Nanobody mutations at the surface of SoxZ

Our target was SoxZ, a protein of the thiosulfate oxidation carrier complex in Alphaproteobacteria. The site was a stretch of beta strands and adjoining loops, mixing hydrophobic, polar and charged side chains.

The target sequence: MTTIRLSVPDTAERDEIIQIRAMIQHDMESGFRVGARGEFLPRDIITRFECFYNGDQVFAADFHPGVAANPFLEFHVRATDSGSFEFVWTDQHGEVWTDTASIQVS

The starting binder, a 119-residue nanobody: QVQLQESGGGLVQAGGSLRLSCAASERNVRLLSMGWYRQAPGKEREFVATILHSGDTDYADSVKGRFTISRDNAKNTVYLQMNSLKPEDTAVYYCAALIPEILRARYYWGQGTQVTVSS

Predicted structure:
Amino acid sequence: MTTIRLSVPDTAERDEIIQIRAMIQHDMESGFRVGARGEFLPRDIITRFECFYNGDQVFAADFHPGVAANPFLEFHVRATDSGSFEFVWTDQHGEVWTDTASIQVS
Amino acid sequence: QVQLQESGGGLVQAGGSLRLSCAASERNVRLLSMGWYRQAPGKEREFVATILHSGDTDYADSVKGRFTISRDNAKNTVYLQMNSLKPEDTAVYYCAALIPEILRARYYWGQGTQVTVSS
Repeated sequence: MTTIRLSVPDTAERDEIIQIRAMIQHDMESGFRVGARGEFLPRDIITRFECFYNGDQVFAADFHPGVAANPFLEFHVRATDSGSFEFVWTDQHGEVWTDTASIQVS
Repeated sequence: QVQLQESGGGLVQAGGSLRLSCAASERNVRLLSMGWYRQAPGKEREFVATILHSGDTDYADSVKGRFTISRDNAKNTVYLQMNSLKPEDTAVYYCAALIPEILRARYYWGQGTQVTVSS
């Protein structure tokens, strides 16, 4: 089972710059390794992360082979309105993991 | 191109109930999340509820305990059961969906359905 860990403030003042941290537990197998029995280890990586705030994309990142396991991202967003963040990780096969967090802006 | 169509809006007395529906035009599209936002006249659009493909849900504090979101993945349809309606719930309700596409996930919006709650 893939685990997602998020750090998103529960509250913010309008126009406050908030910090978001996001991590997905994933091996990020580069495709360059040979296993203990001499077998070729096929590539299996997350290739893209996206964050949406009330439906607008506010951050995105592409991942490439060689990114370490359990990739971790930290980025900043201007908190304009109460609402939700949605987080999307996509792997090289088109598999997708999602999570959501809400924020109250005053 | 996916289109979202809301239905079920209308006029209701305070304390009443309505059930909104939103259907995606494509049955074979995978919907990562579906949700509802609302916008009252002269106010900013606000989050109401979302449901992930997994079934996990999230709600705005103002509607918790009164509204329930659910989805039928076979029909690519999301529902919002609105109970104990208050005049403050009066707004245009917009359906939204997050859809995986080849290079990115993309967010789609419906045209909105009016909900009016009279005292």

All structures and binding effects here were computed, and only experiments could confirm them. Numbering runs sequentially along each chain rather than by an antibody scheme. Every mutation was made in the binder, and each mutant was built from and compared with the baseline, the best design up to that point.

1. We began with p.Ser33Gln/p.Thr50Tyr, which replaced two small residues, in CDR1 and CDR2, that both hydrogen-bonded to target Glu86. The modelled interface deteriorated sharply, and the binder could no longer be placed reliably. Larger side chains probably crowded the glutamate, though either mutation could have been responsible.

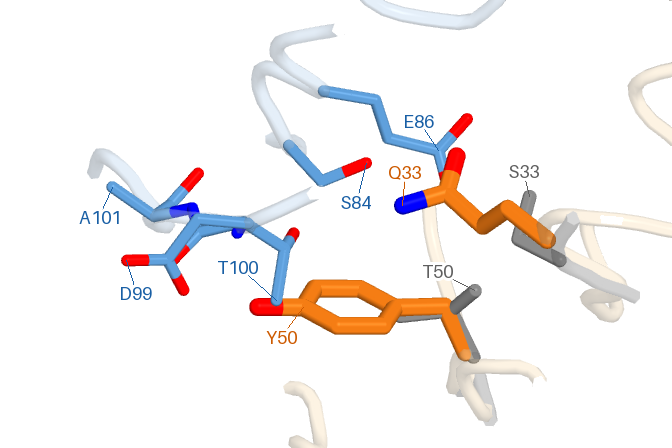
The p.Ser33Gln/p.Thr50Tyr mutant is laid onto the baseline pose near target Ser84, Glu86 and Thr100, with old side chains gray, new ones orange and target residues blue. Dashes in these pictures mark polar contacts in a single prediction; the discussion ignores those that don't recur across predictions.

2. In CDR3, p.Leu98Ile changed a leucine that rested against target Phe52. The modelled interface deteriorated badly, leaving no trustworthy arrangement to inspect. Since isoleucine merely branches closer to the backbone, the position seemed to need a particular shape as well as hydrophobicity.

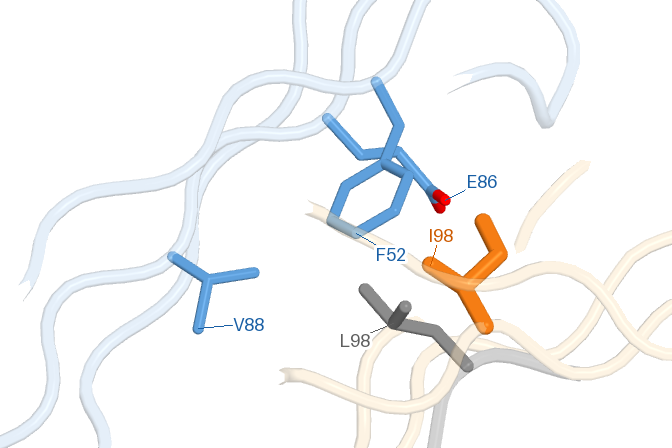
The p.Leu98Ile mutant is superimposed on the baseline pose beside target Phe52, Glu86 and Val88.

3. Next, p.Asp56Lys reversed the charge of a CDR2 residue that had no stable contact with SoxZ. The modelled interface improved, and this mutant became the baseline. Lys56 formed a salt bridge with target Asp99 and lay against target Thr100, while binder Leu52 gained contact with target Thr98. Removing a negative charge near Asp99 may have mattered as much as making the bridge.

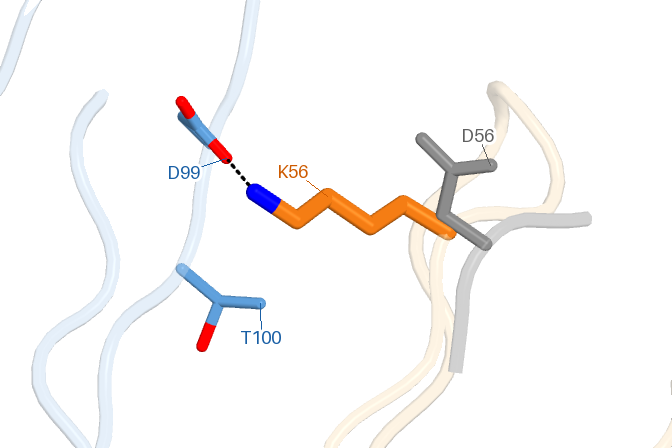
Here p.Asp56Lys appears with target Asp99 and Thr100.

4. Nearby, p.Asp58Leu removed a CDR2 aspartate that hydrogen-bonded to the backbone and side chain of target Ser102. The modelled interface was essentially unchanged, so the baseline kept its aspartate. The leucine spread across target Ser84, Thr100, Ala101 and Ser102, apparently trading hydrogen bonds for packing of similar worth.

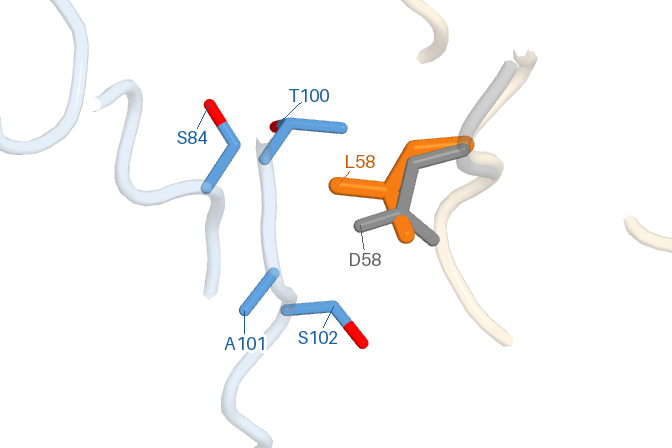
Target Ser84, Thr100, Ala101 and Ser102 are drawn around p.Asp58Leu.

5. The pair p.Leu98Gln/p.Tyr107Leu altered two CDR3 residues that touched target Phe52; the tyrosine also met target Gly55 and hydrogen-bonded to target Glu86. A large deterioration of the modelled interface followed, with no dependable binding orientation. Disrupted packing around Phe52 was a plausible cause, but the two mutations could not be judged separately.

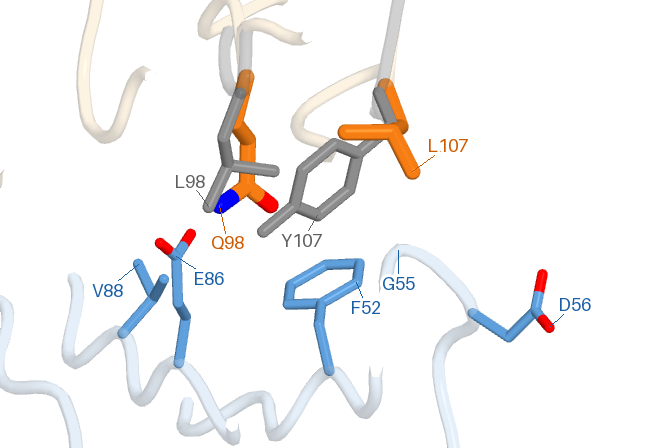
The p.Leu98Gln/p.Tyr107Leu mutant is laid onto the baseline pose near target Phe52, Gly55 and Glu86.

6. With p.Asp58His, a ring replaced the aspartate that bonded to target Ser102. The modelled interface deteriorated steeply. Histidine touched target Thr100 and still hydrogen-bonded to Ser102, but no longer to its backbone. Perhaps it gave up part of aspartate's bonding without supplying leucine's broader packing.

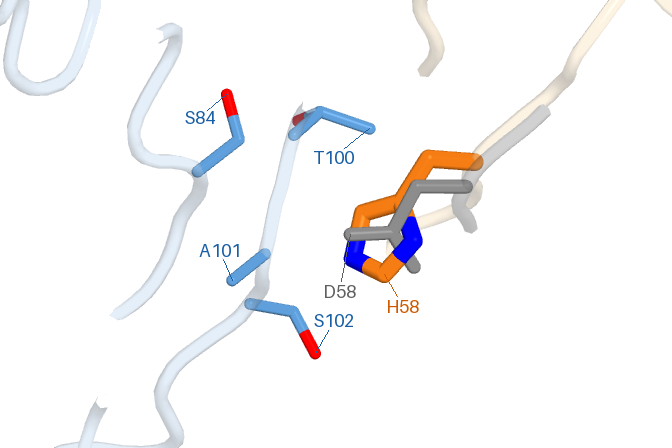
This view shows p.Asp58His with target Ser84, Thr100, Ala101 and Ser102.

7. Then p.Tyr107Arg exchanged the tyrosine that contacted target Phe52, Gly55 and Glu86. The modelled interface deteriorated greatly. Arginine made a salt bridge with Glu86 and a hydrogen bond to the Gly55 backbone, but left Phe52, and binder Asp58 lost a hydrogen bond to target Ser102. The new polar contacts apparently could not replace the aromatic packing.

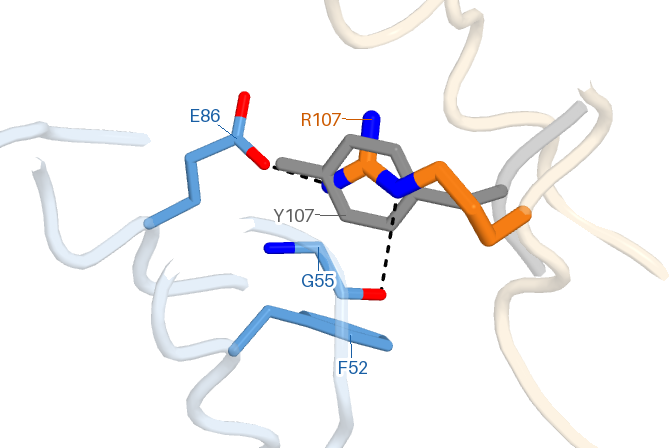
Target Phe52, Gly55 and Glu86 accompany p.Tyr107Arg.

8. The mutation p.Lys56Asn shortened and neutralized the side chain that reached target Asp99 and Thr100. Here the modelled interface deteriorated. Asparagine held neither contact, and the backbone hydrogen bond from binder Leu103 to target Arg48 also disappeared. The cost therefore could not be assigned simply to the missing salt bridge.

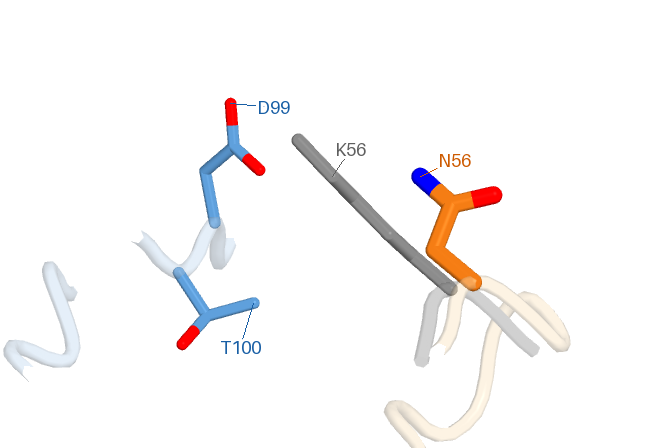
The close-up shows p.Lys56Asn beside target Asp99 and Thr100.

9. In CDR2, p.Leu52Arg put a charge where leucine had lain along target Thr98, Asp99 and Thr100. The result was a severe deterioration of the modelled interface. Arginine bridged to Asp99 and retained Thr100, and binder Arg45 paired with target Asp56. However, binder Thr50 lost its hydrogen bond to target Glu86, binder Lys56 its packing, and binder Asp58 its bond to the target backbone. The longer side chain probably unsettled its neighbours.

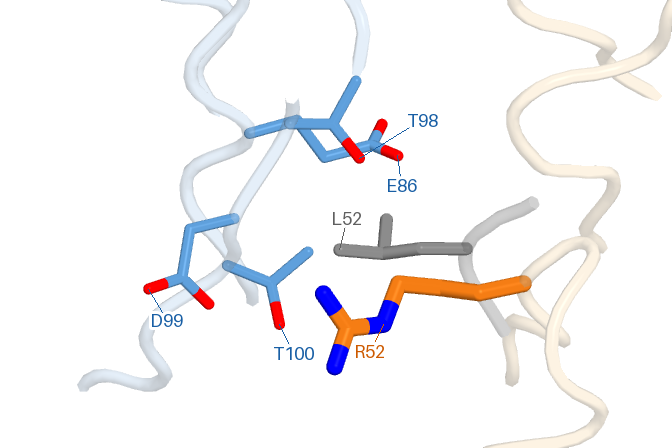
Here p.Leu52Arg is seen with target Glu86, Thr98, Asp99 and Thr100.

10. Back in CDR3, p.Ala105Lys enlarged an alanine that sat against target Phe52 and bonded through its backbone to target Glu50. The modelled interface deteriorated heavily. Lysine found no lasting partner, and binder Arg106 took over contact with both target residues. Binder Tyr107 came off Phe52, while binder Arg30 and Leu103 lost hydrogen bonds. This suggested that the loop had shifted for lack of room.

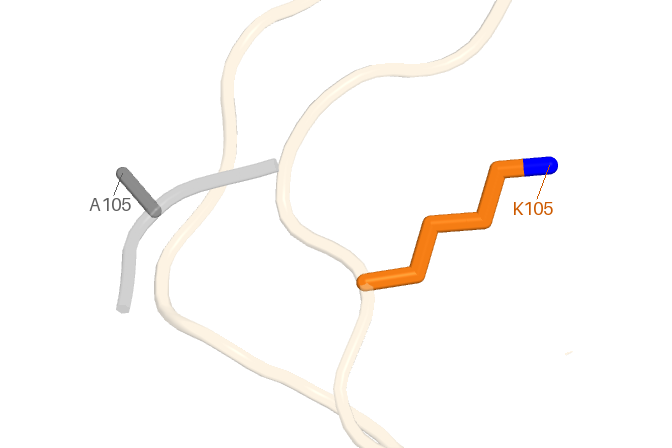
For p.Ala105Lys, the old binder is laid onto the new pose, with no target residue near enough to draw.

11. The double mutant p.Asp58Leu/p.Ile102Asp replaced the aspartate bonded to target Ser102 and a CDR3 isoleucine with no persistent target contact. The modelled interface improved, and both mutations were carried forward. Leu58 covered target Ser84, Thr100 and Ser102, while binder Asp102 remained without a partner. Binder Lys56, Leu98 and Leu103 gained interactions with target Thr100, Glu86 and Thr90, respectively, whereas binder Arg30 and Thr50 lost hydrogen bonds and Leu52 lost some packing. Because Leu58 alone had made no difference, Asp102 probably contributed, alone or in combination, though no direct contact explained how.

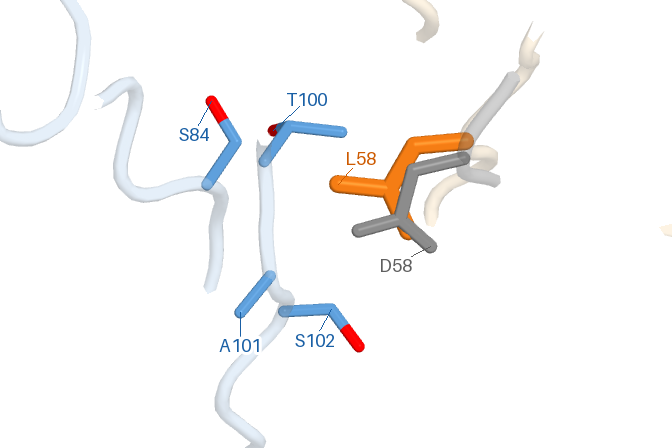
The p.Asp58Leu mutation is shown with target Ser84, Thr100, Ala101 and Ser102.

12. On that baseline, p.Ser33Tyr replaced the serine that hydrogen-bonded to target Glu86. The modelled interface deteriorated markedly. Tyrosine leaned on the glutamate without the hydrogen bond; binder Tyr107 lost its packing there, and binder Leu58 left target Ser84. A small hydroxyl-bearing residue seemed to suit this space much better than a bulky one.

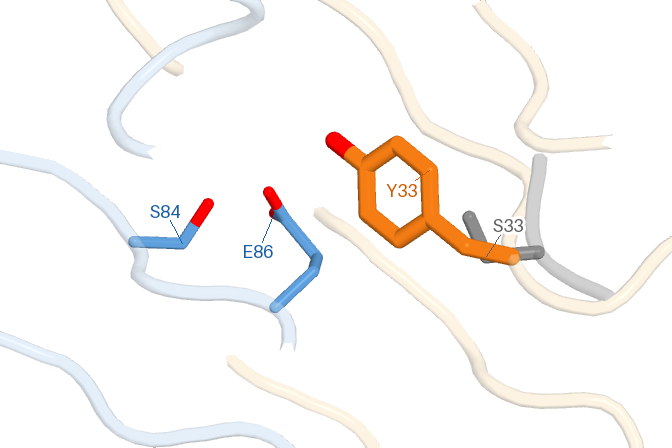
Target Ser84 and Glu86 are drawn beside p.Ser33Tyr.

13. With p.Leu98Tyr/p.Ala105Arg, two residues grew: the leucine touching target Phe52 and Glu86, and the alanine touching target Glu50, Phe52 and Val88. The modelled interface deteriorated drastically, and the binder's placement became uncertain. Crowding around Phe52 was a reasonable inference, although neither mutation was tested alone.

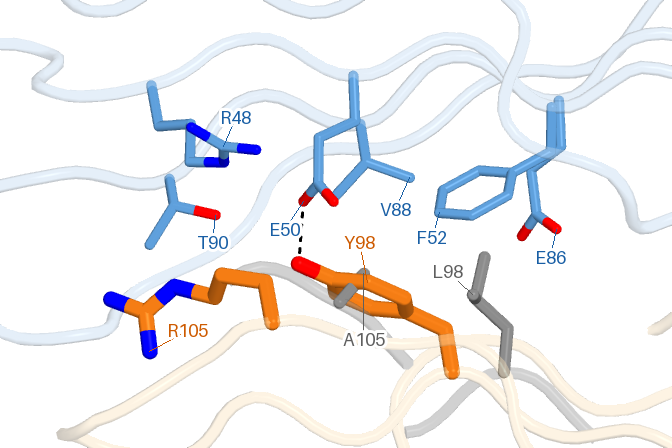
This view shows p.Leu98Tyr/p.Ala105Arg near target Glu50, Phe52, Glu86 and Val88.

14. The charge reversal p.Arg104Glu changed a CDR3 arginine that lay against target Arg48, close to its like charge. The modelled interface deteriorated. Glutamate formed a salt bridge with Arg48, and binder Asp61 gained packing with target Gln104, but the new negative charge also sat near target Glu50. One repulsion had probably been exchanged for another.

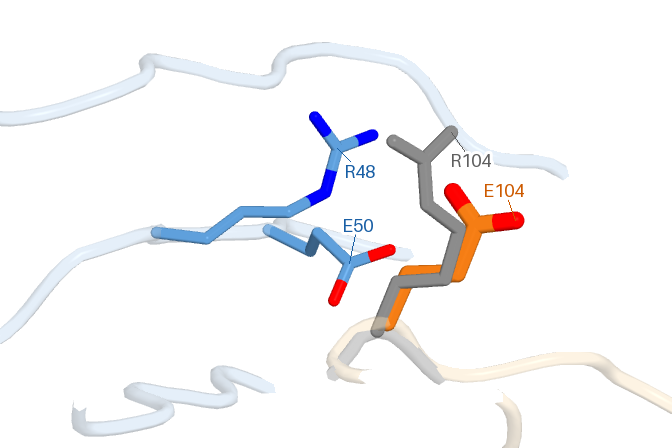
Here p.Arg104Glu appears with target Arg48 and Glu50.

15. Two CDR3 leucines changed in p.Leu98Gly/p.Leu103Asp; the first had contacted target Phe52 and Glu86, the second target Thr90. The deterioration of the modelled interface was large. Glycine made no consistent contact, and aspartate only grazed target Arg48 and Thr90. Lost hydrophobic packing was the likely cause, with each position's share unknown.

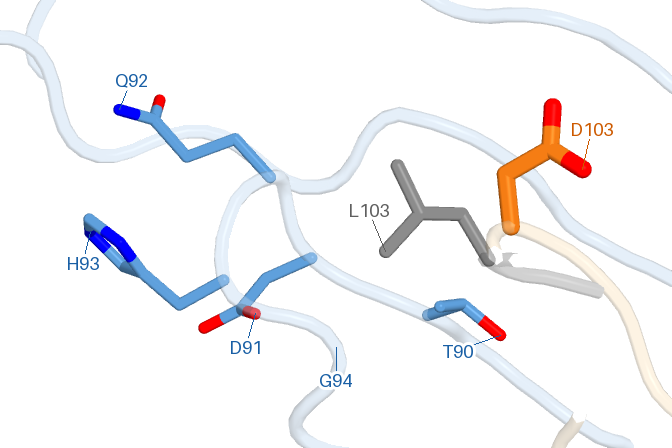
The p.Leu103Asp mutation is shown near target Thr90, Gln92 and Gly94.

16. Also in CDR3, p.Pro100Leu replaced a proline that only brushed target Val96. The modelled interface improved, making this the new baseline. Leucine settled against Val96. Binder Arg30 regained its hydrogen bond to the backbone of target Gly94, and binder Leu52 took over from Leu32 at target Thr98, although binder Lys56 lost its hydrogen bond to target Thr100. Better coverage of the hydrophobic valine probably helped, perhaps along with a less constrained backbone.

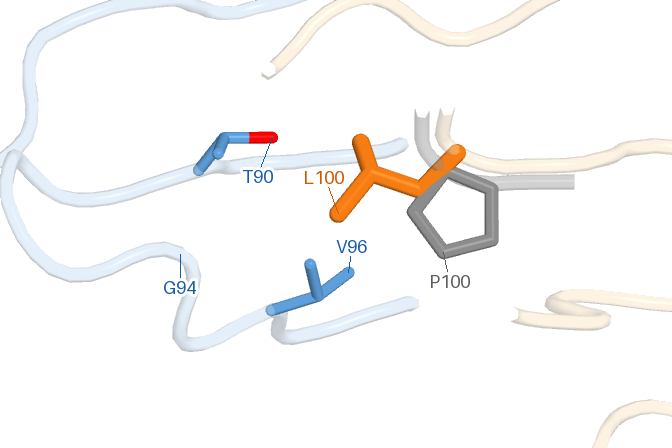
Target Thr90, Gly94 and Val96 are drawn with p.Pro100Leu.

17. In CDR1, p.Arg30Asn shortened the residue that hydrogen-bonded to the backbone of target Gly94. The modelled interface held about level, and the baseline stayed. Asparagine scarcely reached Gly94, while binder Leu100 gained contact with target Thr90. The hydrogen bond seemed either minor or easily offset.

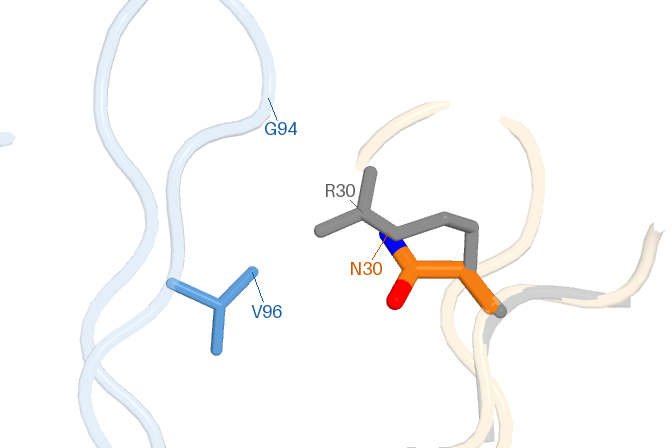
The close-up shows p.Arg30Asn beside target Gly94 and Val96.

18. The mutation p.Lys56Ala trimmed the lysine that bridged to target Asp99 and touched target Thr100. The modelled interface showed no appreciable change, and lysine was retained. Alanine kept neither contact, so the bridge appeared dispensable in this background. That fitted a benefit from removing the original aspartate, though the contacts left unclear why asparagine had fared worse on an earlier baseline.

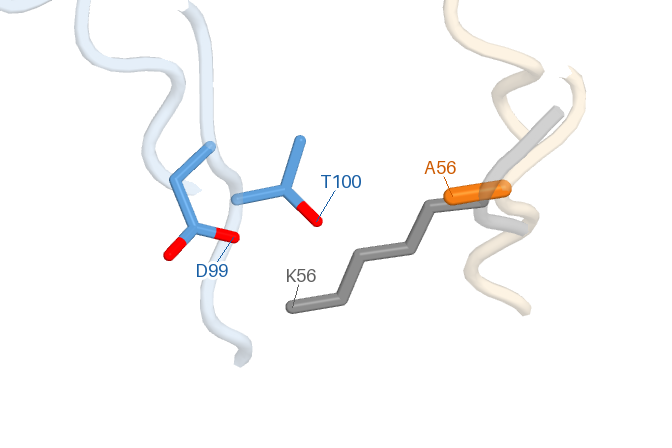
Here p.Lys56Ala is seen with target Asp99 and Thr100.

The best design overall was mutant 16, carrying p.Asp56Lys/p.Asp58Leu/p.Pro100Leu/p.Ile102Asp. Its modelled interface was greatly improved over the start and was predicted with confidence.

Its sequence: QVQLQESGGGLVQAGGSLRLSCAASERNVRLLSMGWYRQAPGKEREFVATILHSGKTLYADSVKGRFTISRDNAKNTVYLQMNSLKPEDTAVYYCAALILEDLRARYYWGQGTQVTVSS

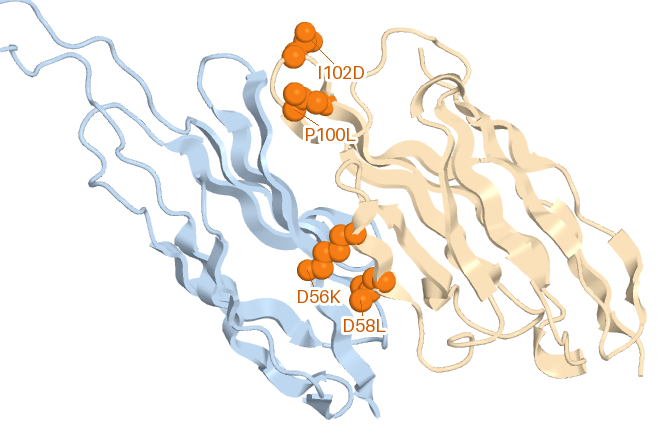
The whole final complex shows the target in pale blue, the binder in pale orange and the side chains that differ from the start as orange spheres.

So what did SoxZ want from a binder? The predictions favored a closely fitted core around target Phe52 and Glu86: on the binder, leucine at 98, a small alanine at 105, aromatic tyrosine at 107 and a small hydrogen-bonding serine at 33. Around that core, they favored binder leucines at 52, along target Thr98 to Thr100, and at 100, against target Val96. The best design also kept binder Leu103 on target Thr90, with framework Tyr37, Phe47 and Asp61 supplying contacts that were never varied. Binder Leu58 was favored together with Asp102. At binder position 56, lysine was preferred to aspartate or asparagine, although alanine matched it in the best design, and position 30 accepted asparagine.

The predictions disfavored adding bulk to the core, reshaping binder Leu98 even subtly, and placing histidine at binder position 58. They also disfavored salt bridges that came at the expense of existing contacts, as with arginine at binder positions 52 and 107, or that brought a like charge alongside, as with glutamate at 104.